# Redesigning a nanobody against a TPR repeat protein

The target was a TPR repeats containing protein from Verrucomicrobiota.

Target sequence: MESKMEFYELGNEALAVGELEKARFYYEKSVECDPSYFEGWQALAMAYYKLGEYEKAVNANKKAIELRPNDSMVWTSLSLAYIRMGNKIEAEKASLRARILSWKNKS

Starting nanobody, numbered sequentially along the chain: QVQLQESGGGLVQPGGSLRLSCAASGFTSDVYVMSWVRQAPGEGREWVSGIAGRSGVTDYADSVKGRFTIARDNVKNTLYLLMDSLKSDDTAVYYCAKTEITDDENGPPFIESWGQGTQVTVSS

Structures and outcomes alike were computed, not measured, with each change in binding reflecting how a structure prediction model rated the variant's interface.

## Trial 1: Glu105→Pro and Phe110→Val

Glu105→Pro and Phe110→Val, both in the nanobody's CDR3 loop, were together predicted to be harmless. Glu105 had formed a salt bridge with target Arg84, which proline only grazed. Phe110 had rested against target Thr76 and Ser95, while the smaller valine scarcely reached Thr76 and Arg99. The old contacts were apparently dispensable here, but with nothing gained, the starting design remained the current lead.

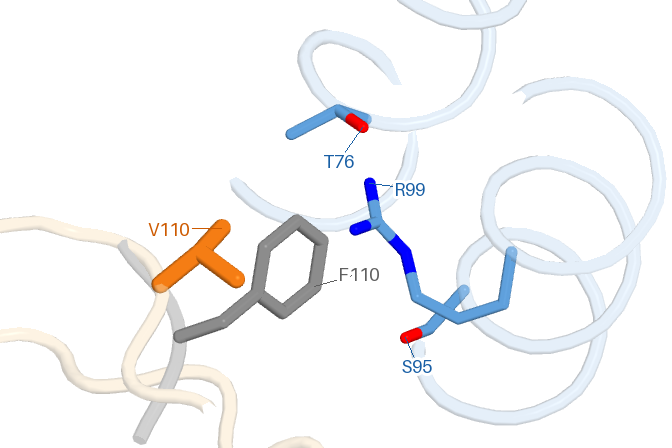
Phe110→Val near target Thr76, Ser95 and Arg99, with the old side chain in gray, the new one in orange and target residues in blue. Dashes in these pictures mark polar contacts in a single prediction; the text follows the consensus of the predictions, so the two can differ.

## Trial 2: Thr99→Asn and Ile101→Asp

Combining Thr99→Asn and Ile101→Asp in CDR3 produced a far poorer predicted binder. Thr99 had leaned on target Arg99, and Ile101 on target Ile83 and Ser95, but the variant could not be placed reliably. Putting a charged aspartate against hydrophobic Ile83 was a plausible cause, although the two substitutions were not tested apart.

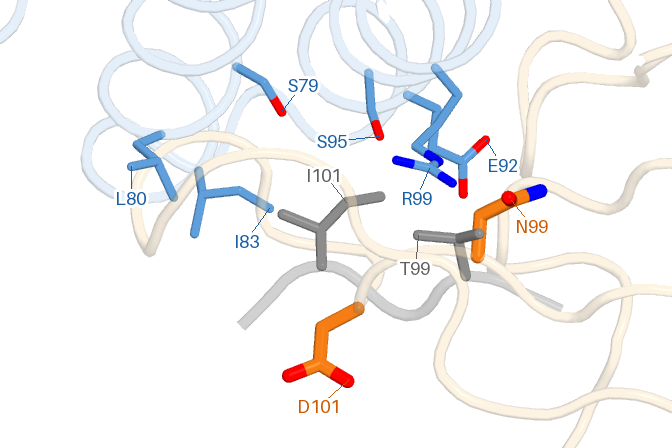
Ile101→Asp and Thr99→Asn laid onto the earlier design's pose, with target Ser79, Leu80, Ile83, Glu92, Ser95 and Arg99.

## Trial 3: Asp30→Ile

In CDR1, Asp30→Ile was predicted to be harmful. Asp30 had lain against target Lys88 and formed a salt bridge with it, whereas the isoleucine variant had no dependable binding pose. The nanobody's Arg54 also sat near Lys88, so removing the aspartate may have left neighboring positive charges with nothing to offset them.

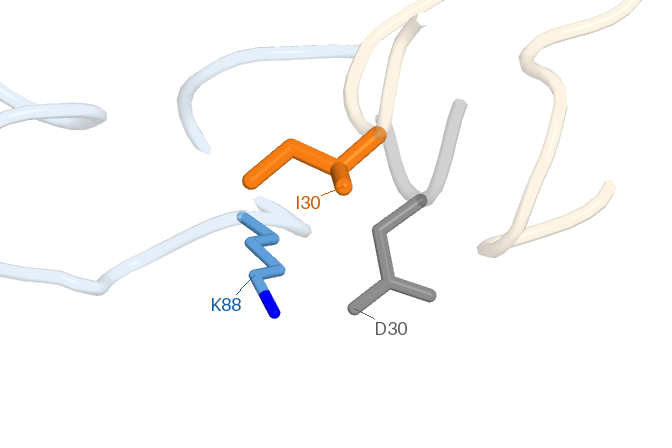
Asp30→Ile beside target Lys88.

## Trial 4: Ser29→Phe

Ser29→Phe, one position earlier in CDR1, gave a much poorer predicted binder. Ser29 had made no consistent contact with the target, yet with phenylalanine there the binding pose became uncertain. The contacts did not explain this, though a bulky ring might have disturbed the loop's shape.

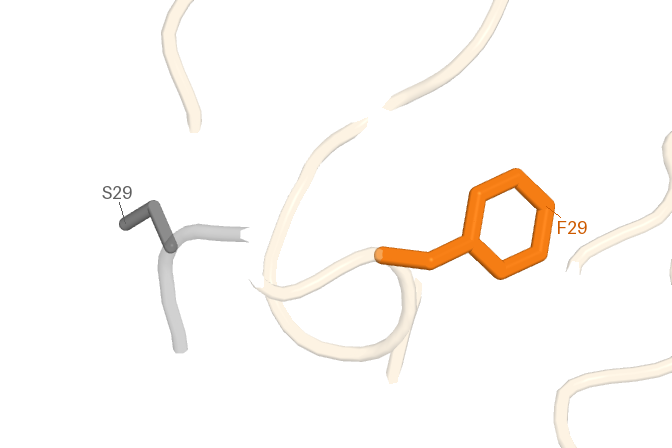
Ser29→Phe laid onto the earlier design's pose, with no target residue close enough to draw.

## Trial 5: Asp30→Ser and Arg54→Ser

With Asp30→Ser in CDR1 and Arg54→Ser in CDR2, the nanobody was a better predicted binder and became the current lead. Ser30 gave up the salt bridge to target Lys88, but Arg54's positive charge near that lysine disappeared too. Ser54 kept the backbone hydrogen bond to target Glu92 and added one through its hydroxyl.

Elsewhere, the nanobody's Trp47 reached target Leu96, Phe110 met Ala98, and Glu112 gained a hydrogen bond to Trp103, while Val57 and Asp59 left target Lys93 and Ile100. Less repulsion and better hydrogen bonding could account for the gain, but neither substitution can take the credit alone.

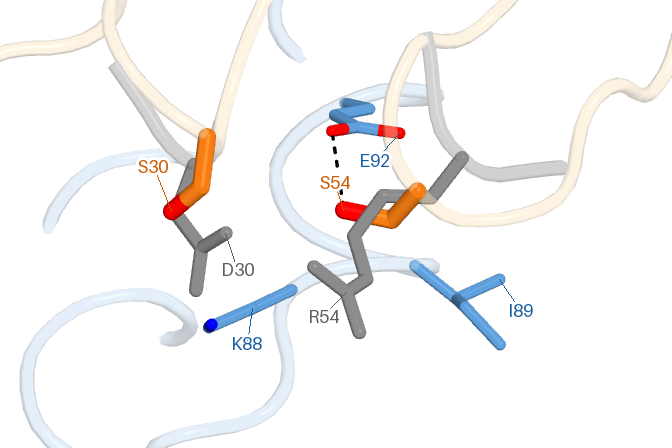
Arg54→Ser and Asp30→Ser with target Lys88, Ile89 and Glu92.

## Trial 6: Ser54→Lys and Glu112→Tyr

Pairing Ser54→Lys in CDR2 with Glu112→Tyr in CDR3 was predicted to be very harmful. In the current lead, Ser54 hydrogen-bonded to target Glu92, while Glu112 formed a salt bridge with target Arg99 and both touched and hydrogen-bonded to Trp103. No convincing complex emerged for the variant. Restoring a positive charge near target Lys88 or removing Arg99's acidic partner could each have contributed.

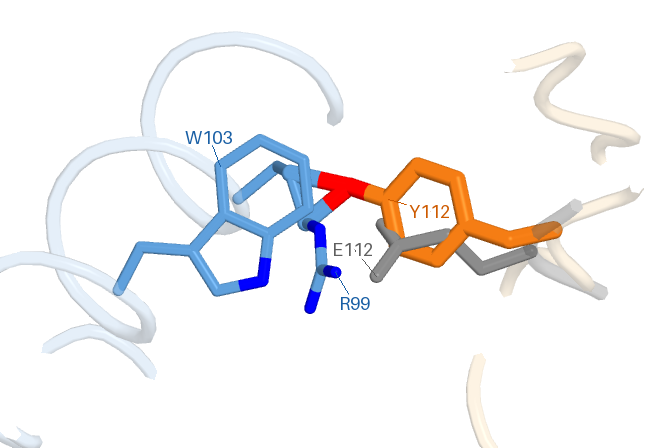
Glu112→Tyr beside target Arg99 and Trp103.

## Trial 7: Glu105→Pro

On its own, Glu105→Pro was predicted to be neutral, and it was not kept. The CDR3 glutamate had lain along target Arg84 and paired with its charge, whereas proline made no lasting contact. As in trial 1, this salt bridge seemed to add little, perhaps because water competes well for charged groups.

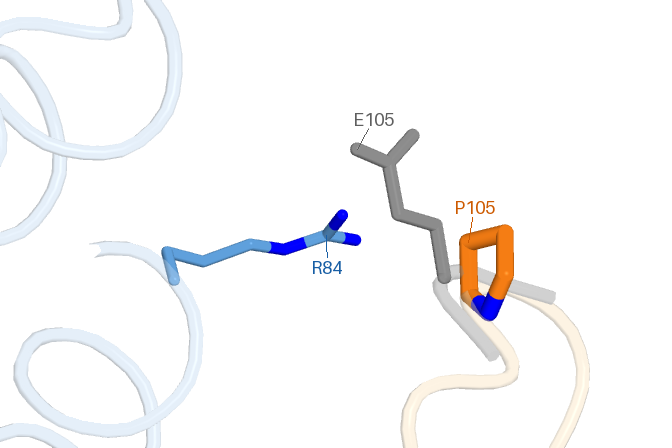
Glu105→Pro near target Arg84.

## Trial 8: Glu112→Ile

The single CDR3 substitution Glu112→Ile made a far poorer predicted binder. Isoleucine could supply neither the salt bridge to target Arg99 nor the side-chain hydrogen bond to target Trp103, and the nanobody's placement became unreliable. Unlike Glu105, this glutamate appeared central to the interface.

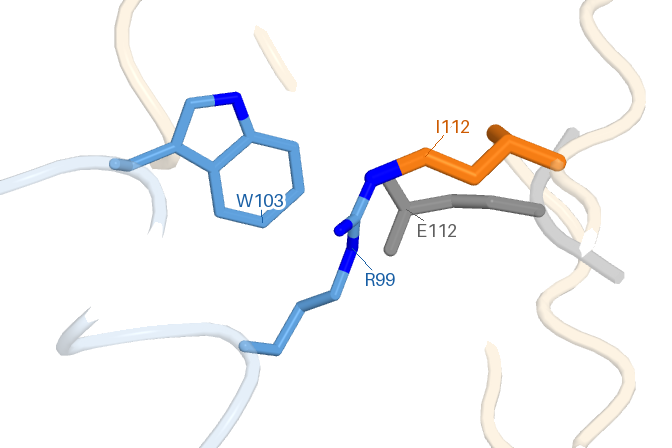
Glu112→Ile with target Arg99 and Trp103.

## Trial 9: Ser30→Leu and Phe110→Trp

Ser30→Leu in CDR1 and Phe110→Trp in CDR3 were jointly predicted to be harmful. Leu30, like serine, only brushed target Lys88 and Glu92. Trp110 retained phenylalanine's contacts with target Thr76 and Arg99 but lost Ser95 and Ala98. The larger ring may have fitted less well against the helices, though a cost from leucine could not be excluded.

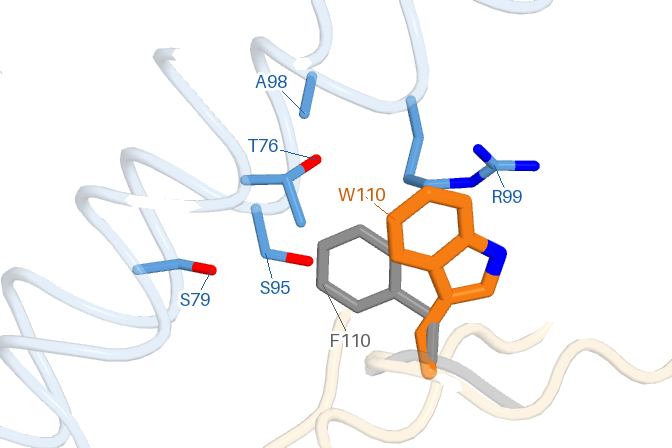
Phe110→Trp among target Thr76, Ser79, Ser95, Ala98 and Arg99.

## Trial 10: Val33→Ile

Val33→Ile in CDR1 yielded neither a better nor a poorer predicted binder, so valine stayed. Valine had touched target Glu92 and Leu96; isoleucine kept Leu96 and exchanged Glu92 for Ser95. The nanobody's Ile101 also lost touch with Glu92. The extra carbon seemed to redistribute the packing without improving it.

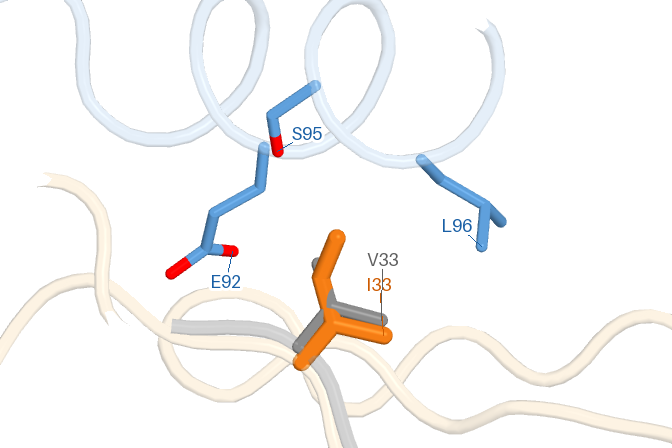
Val33→Ile beside target Glu92, Ser95 and Leu96.

## Trial 11: Val31→Ile and Phe110→Asn

A much poorer predicted binder came from Val31→Ile in CDR1 plus Phe110→Asn in CDR3. Ile31 preserved valine's contacts with target Ile83, Lys88 and Glu92. Asn110, however, held none of the ring's contacts with target Thr76, Ser95, Ala98 and Arg99, and neighboring Pro109 came away from Thr76. A new hydrogen bond from Ser54 to target Lys88 did not compensate.

The pattern pointed toward the polar asparagine without isolating it. Since valine had been tolerated at 110 in trial 1, hydrophobic character may have mattered more than the ring itself.

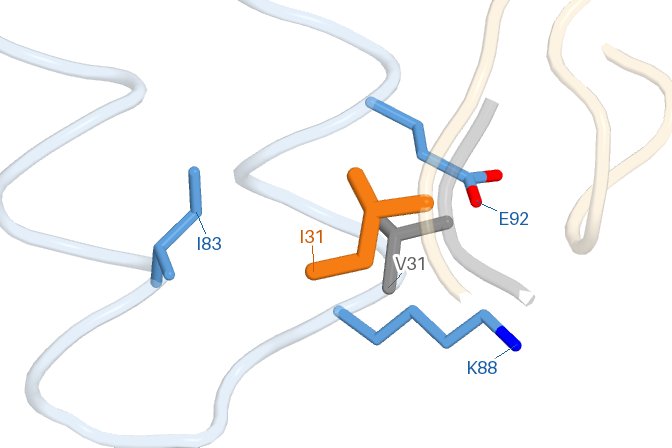
Val31→Ile with target Ile83, Lys88 and Glu92.

## Trial 12: Ser54→Lys and Thr99→Met

Ser54→Lys in CDR2, this time with Thr99→Met in CDR3, was predicted to be strongly harmful. Ser54 had hydrogen-bonded to target Glu92 and Thr99 had sat against target Arg99, but the variant settled into no trustworthy pose. Lysine may have been repelled by target Lys88, or methionine may have crowded Arg99; the trial could not distinguish these.

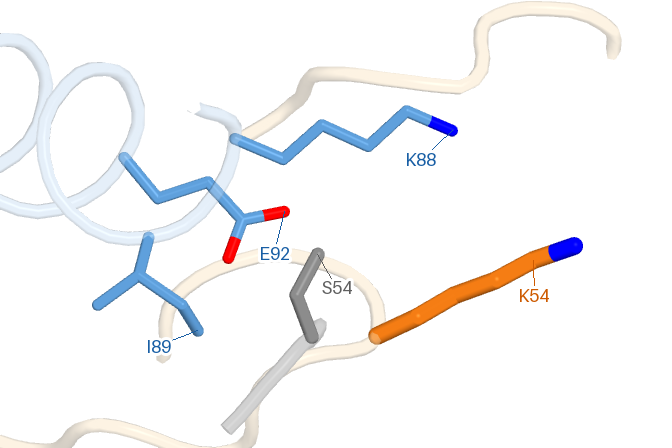
Ser54→Lys near target Lys88, Ile89 and Glu92.

## Trial 13: Val31→His

Val31→His in CDR1 left the nanobody a poorer predicted binder. Valine had nestled against target Ile83, Lys88 and Glu92, whereas histidine found no stable partner and the pose shifted. Among other changes, the nanobody's Tyr32 lost its backbone hydrogen bond to Glu92 while its Ser55 gained one. A larger, more polar ring seemed ill suited to valine's place.

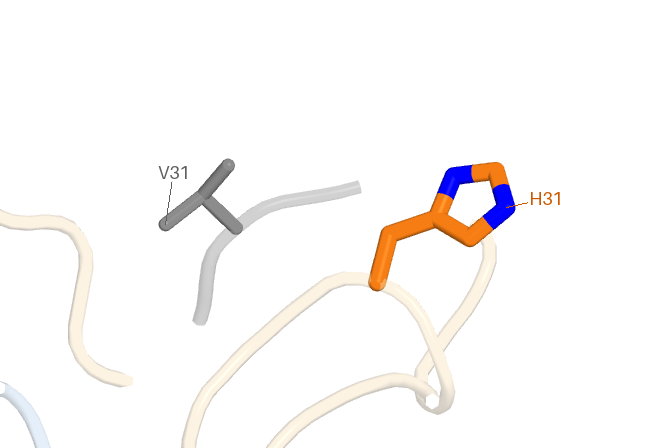
Val31→His with the old binder laid onto the new pose and no target residue close enough to draw.

## Trial 14: Ser30→Gln and Glu112→Tyr

Together, Ser30→Gln in CDR1 and Glu112→Tyr in CDR3 were predicted to be highly harmful. Gln30 hydrogen-bonded to target Lys88, which serine had hardly reached. Tyr112 lay against target Arg99 but lacked glutamate's salt bridge and its interactions with target Trp103. Given trial 8, losing Glu112 was the likelier cause.

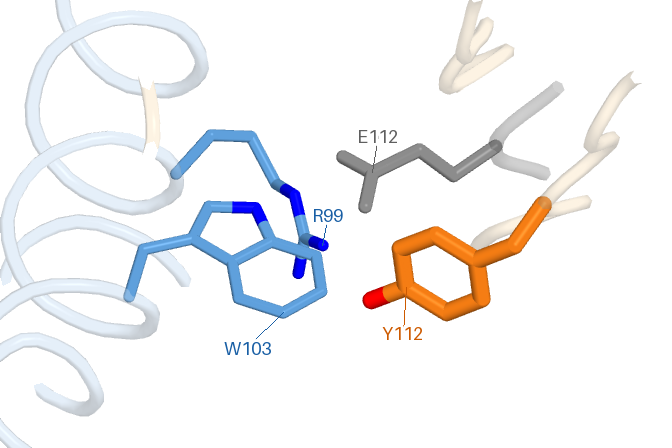
Glu112→Tyr with target Arg99 and Trp103.

## Trial 15: Ala52→Phe

Ala52→Phe in CDR2 produced a far better predicted binder, which became the current lead. Alanine had touched only target Glu92, while phenylalanine extended across Glu92, Lys93 and Leu96. Elsewhere, the nanobody's Phe110 traded target Ala98 for Ser79, and its Ser35 left target Trp103.

The ring probably filled space that a methyl group could not, covering Leu96 and the hydrocarbon stems of the charged residues. Glutamate and lysine carry their charges at their tips, so even a polar-looking helix can offer nonpolar surface.

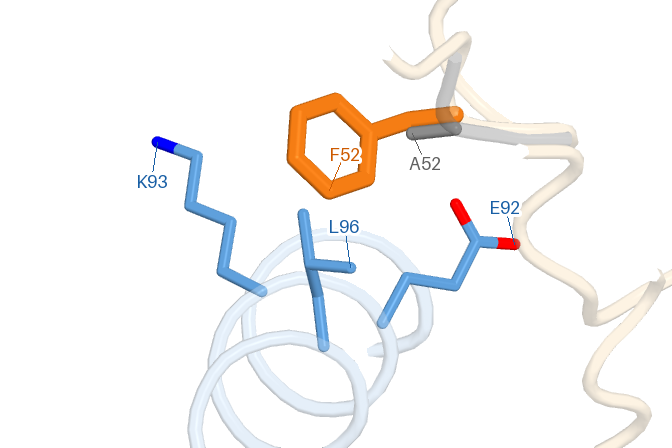
Ala52→Phe beside target Glu92, Lys93 and Leu96.

## Trial 16: Val31→Tyr

Back in CDR1, Val31→Tyr was predicted to be harmful. Tyrosine kept valine's contacts with target Ile83 and Lys88 but not Glu92. New contacts from Ser54 to target Lys88 and from Phe110 to target Ala98 did not make up the difference. The ring may have been too large to sit as valine did.

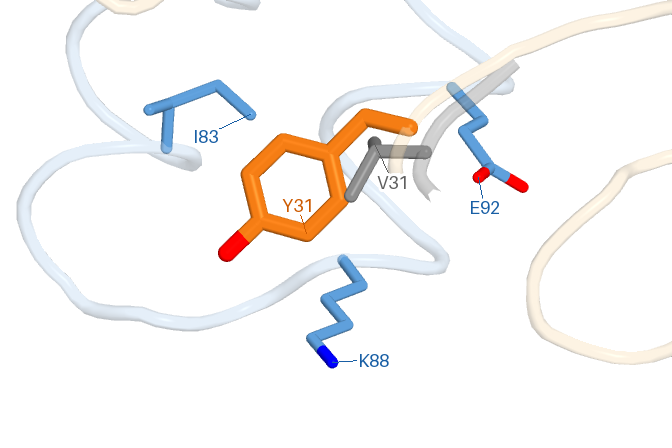
Val31→Tyr near target Ile83, Lys88 and Glu92.

## Trial 17: Thr102→Leu

The CDR3 variant Thr102→Leu was a poorer predicted binder. Threonine had merely skimmed target Ile83, and leucine made similarly faint contact with target Leu80. The larger changes lay elsewhere: the nanobody's Asp103, Phe110 and Glu112 gained contacts, but its Val31 lost target Ile83, Lys88 and Glu92. The cost may therefore have been indirect, through displacement of CDR1.

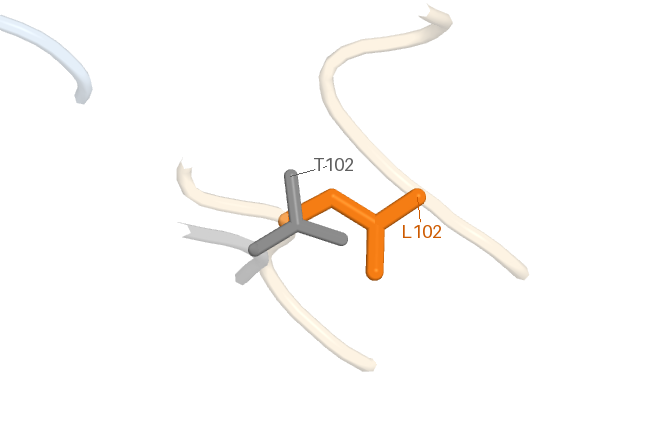
Thr102→Leu, with no target residue near enough to be shown.

## Trial 18: Val31→Phe

Val31→Phe in CDR1 was predicted to be harmful. Like tyrosine, phenylalanine touched target Ile83 and Lys88 but lost Glu92, and the salt bridge between the nanobody's Asp103 and target Arg84 also disappeared. The similar outcome with and without a hydroxyl suggested that size or shape was the problem.

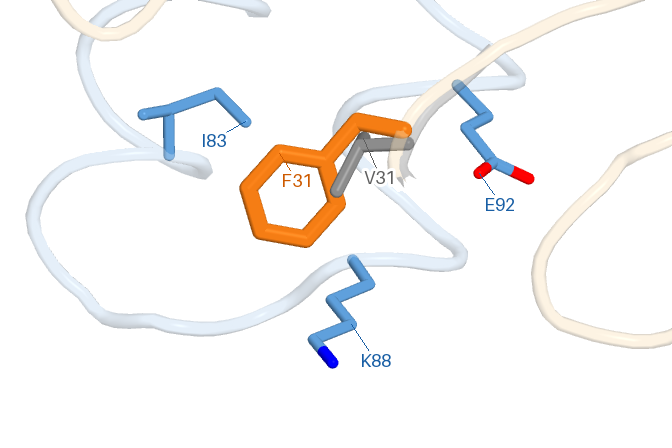
Val31→Phe with target Ile83, Lys88 and Glu92.

## Trial 19: Val31→Met and Glu112→Leu

Combining Val31→Met in CDR1 with Glu112→Leu in CDR3 gave a far poorer predicted binder. Val31 had fitted against target Ile83, Lys88 and Glu92, and Glu112 had engaged target Arg99 and Trp103. The variant's pose was too uncertain to assign contacts. The result matched the other losses of Glu112, though methionine may have added to the cost.

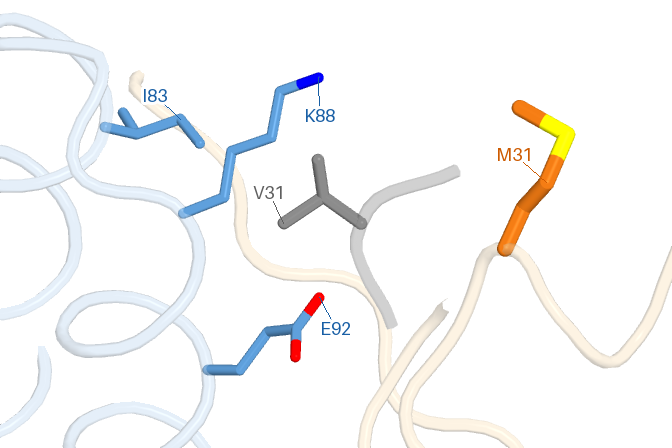
Val31→Met laid onto the earlier design's pose, with target Ile83, Lys88 and Glu92.

## The final design: Asp30→Ser, Ala52→Phe and Arg54→Ser

The best design overall came from trial 15 and carried Asp30→Ser, Ala52→Phe and Arg54→Ser. It was a far better predicted binder than the starting nanobody, with a confidently modelled interface.

Final sequence: QVQLQESGGGLVQPGGSLRLSCAASGFTSSVYVMSWVRQAPGEGREWVSGIFGSSGVTDYADSVKGRFTIARDNVKNTLYLLMDSLKSDDTAVYYCAKTEITDDENGPPFIESWGQGTQVTVSS

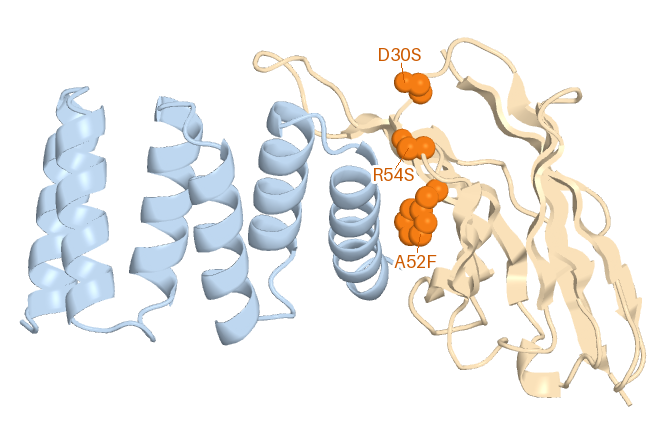
The whole final complex, with the target in pale blue, the nanobody in pale orange and the side chains of Ser30, Phe52 and Ser54 as orange spheres.

## What this target wants from a binder

The predictions favored a binder that followed the target helix from Lys88 to Trp103. Near one end, target Glu92 took backbone hydrogen bonds from the nanobody's Tyr32, Gly53 and Ser54, while Phe52 covered target Glu92, Lys93 and Leu96. That aromatic ring was the clearest single gain, and small, neutral serines at 30 and 54 were favored as a pair.

At the other end, the predictions favored glutamate at nanobody position 112 to engage target Arg99 and Trp103, with framework residues Val37, Arg45, Trp47 and Trp114 surrounding that tryptophan. The nanobody's hydrophobic Val31, Ile101 and Phe110 bridged to the target's neighboring helical stretch, from Thr76 to Ile83. There was latitude at nanobody position 33, which accepted isoleucine, and at 105, whose salt bridge was expendable.

On the nanobody, the predictions argued against replacing Glu112 with a hydrophobic or aromatic residue, putting a ring at 31, or introducing Phe29 or Leu102, even though those last positions hardly met the target. Isoleucine at 30 was disfavored while Arg54 remained. Lysine at 54, asparagine or methionine at 99, aspartate at 101, and asparagine or tryptophan at 110 appeared only in poorer double variants, so the case against each is less certain.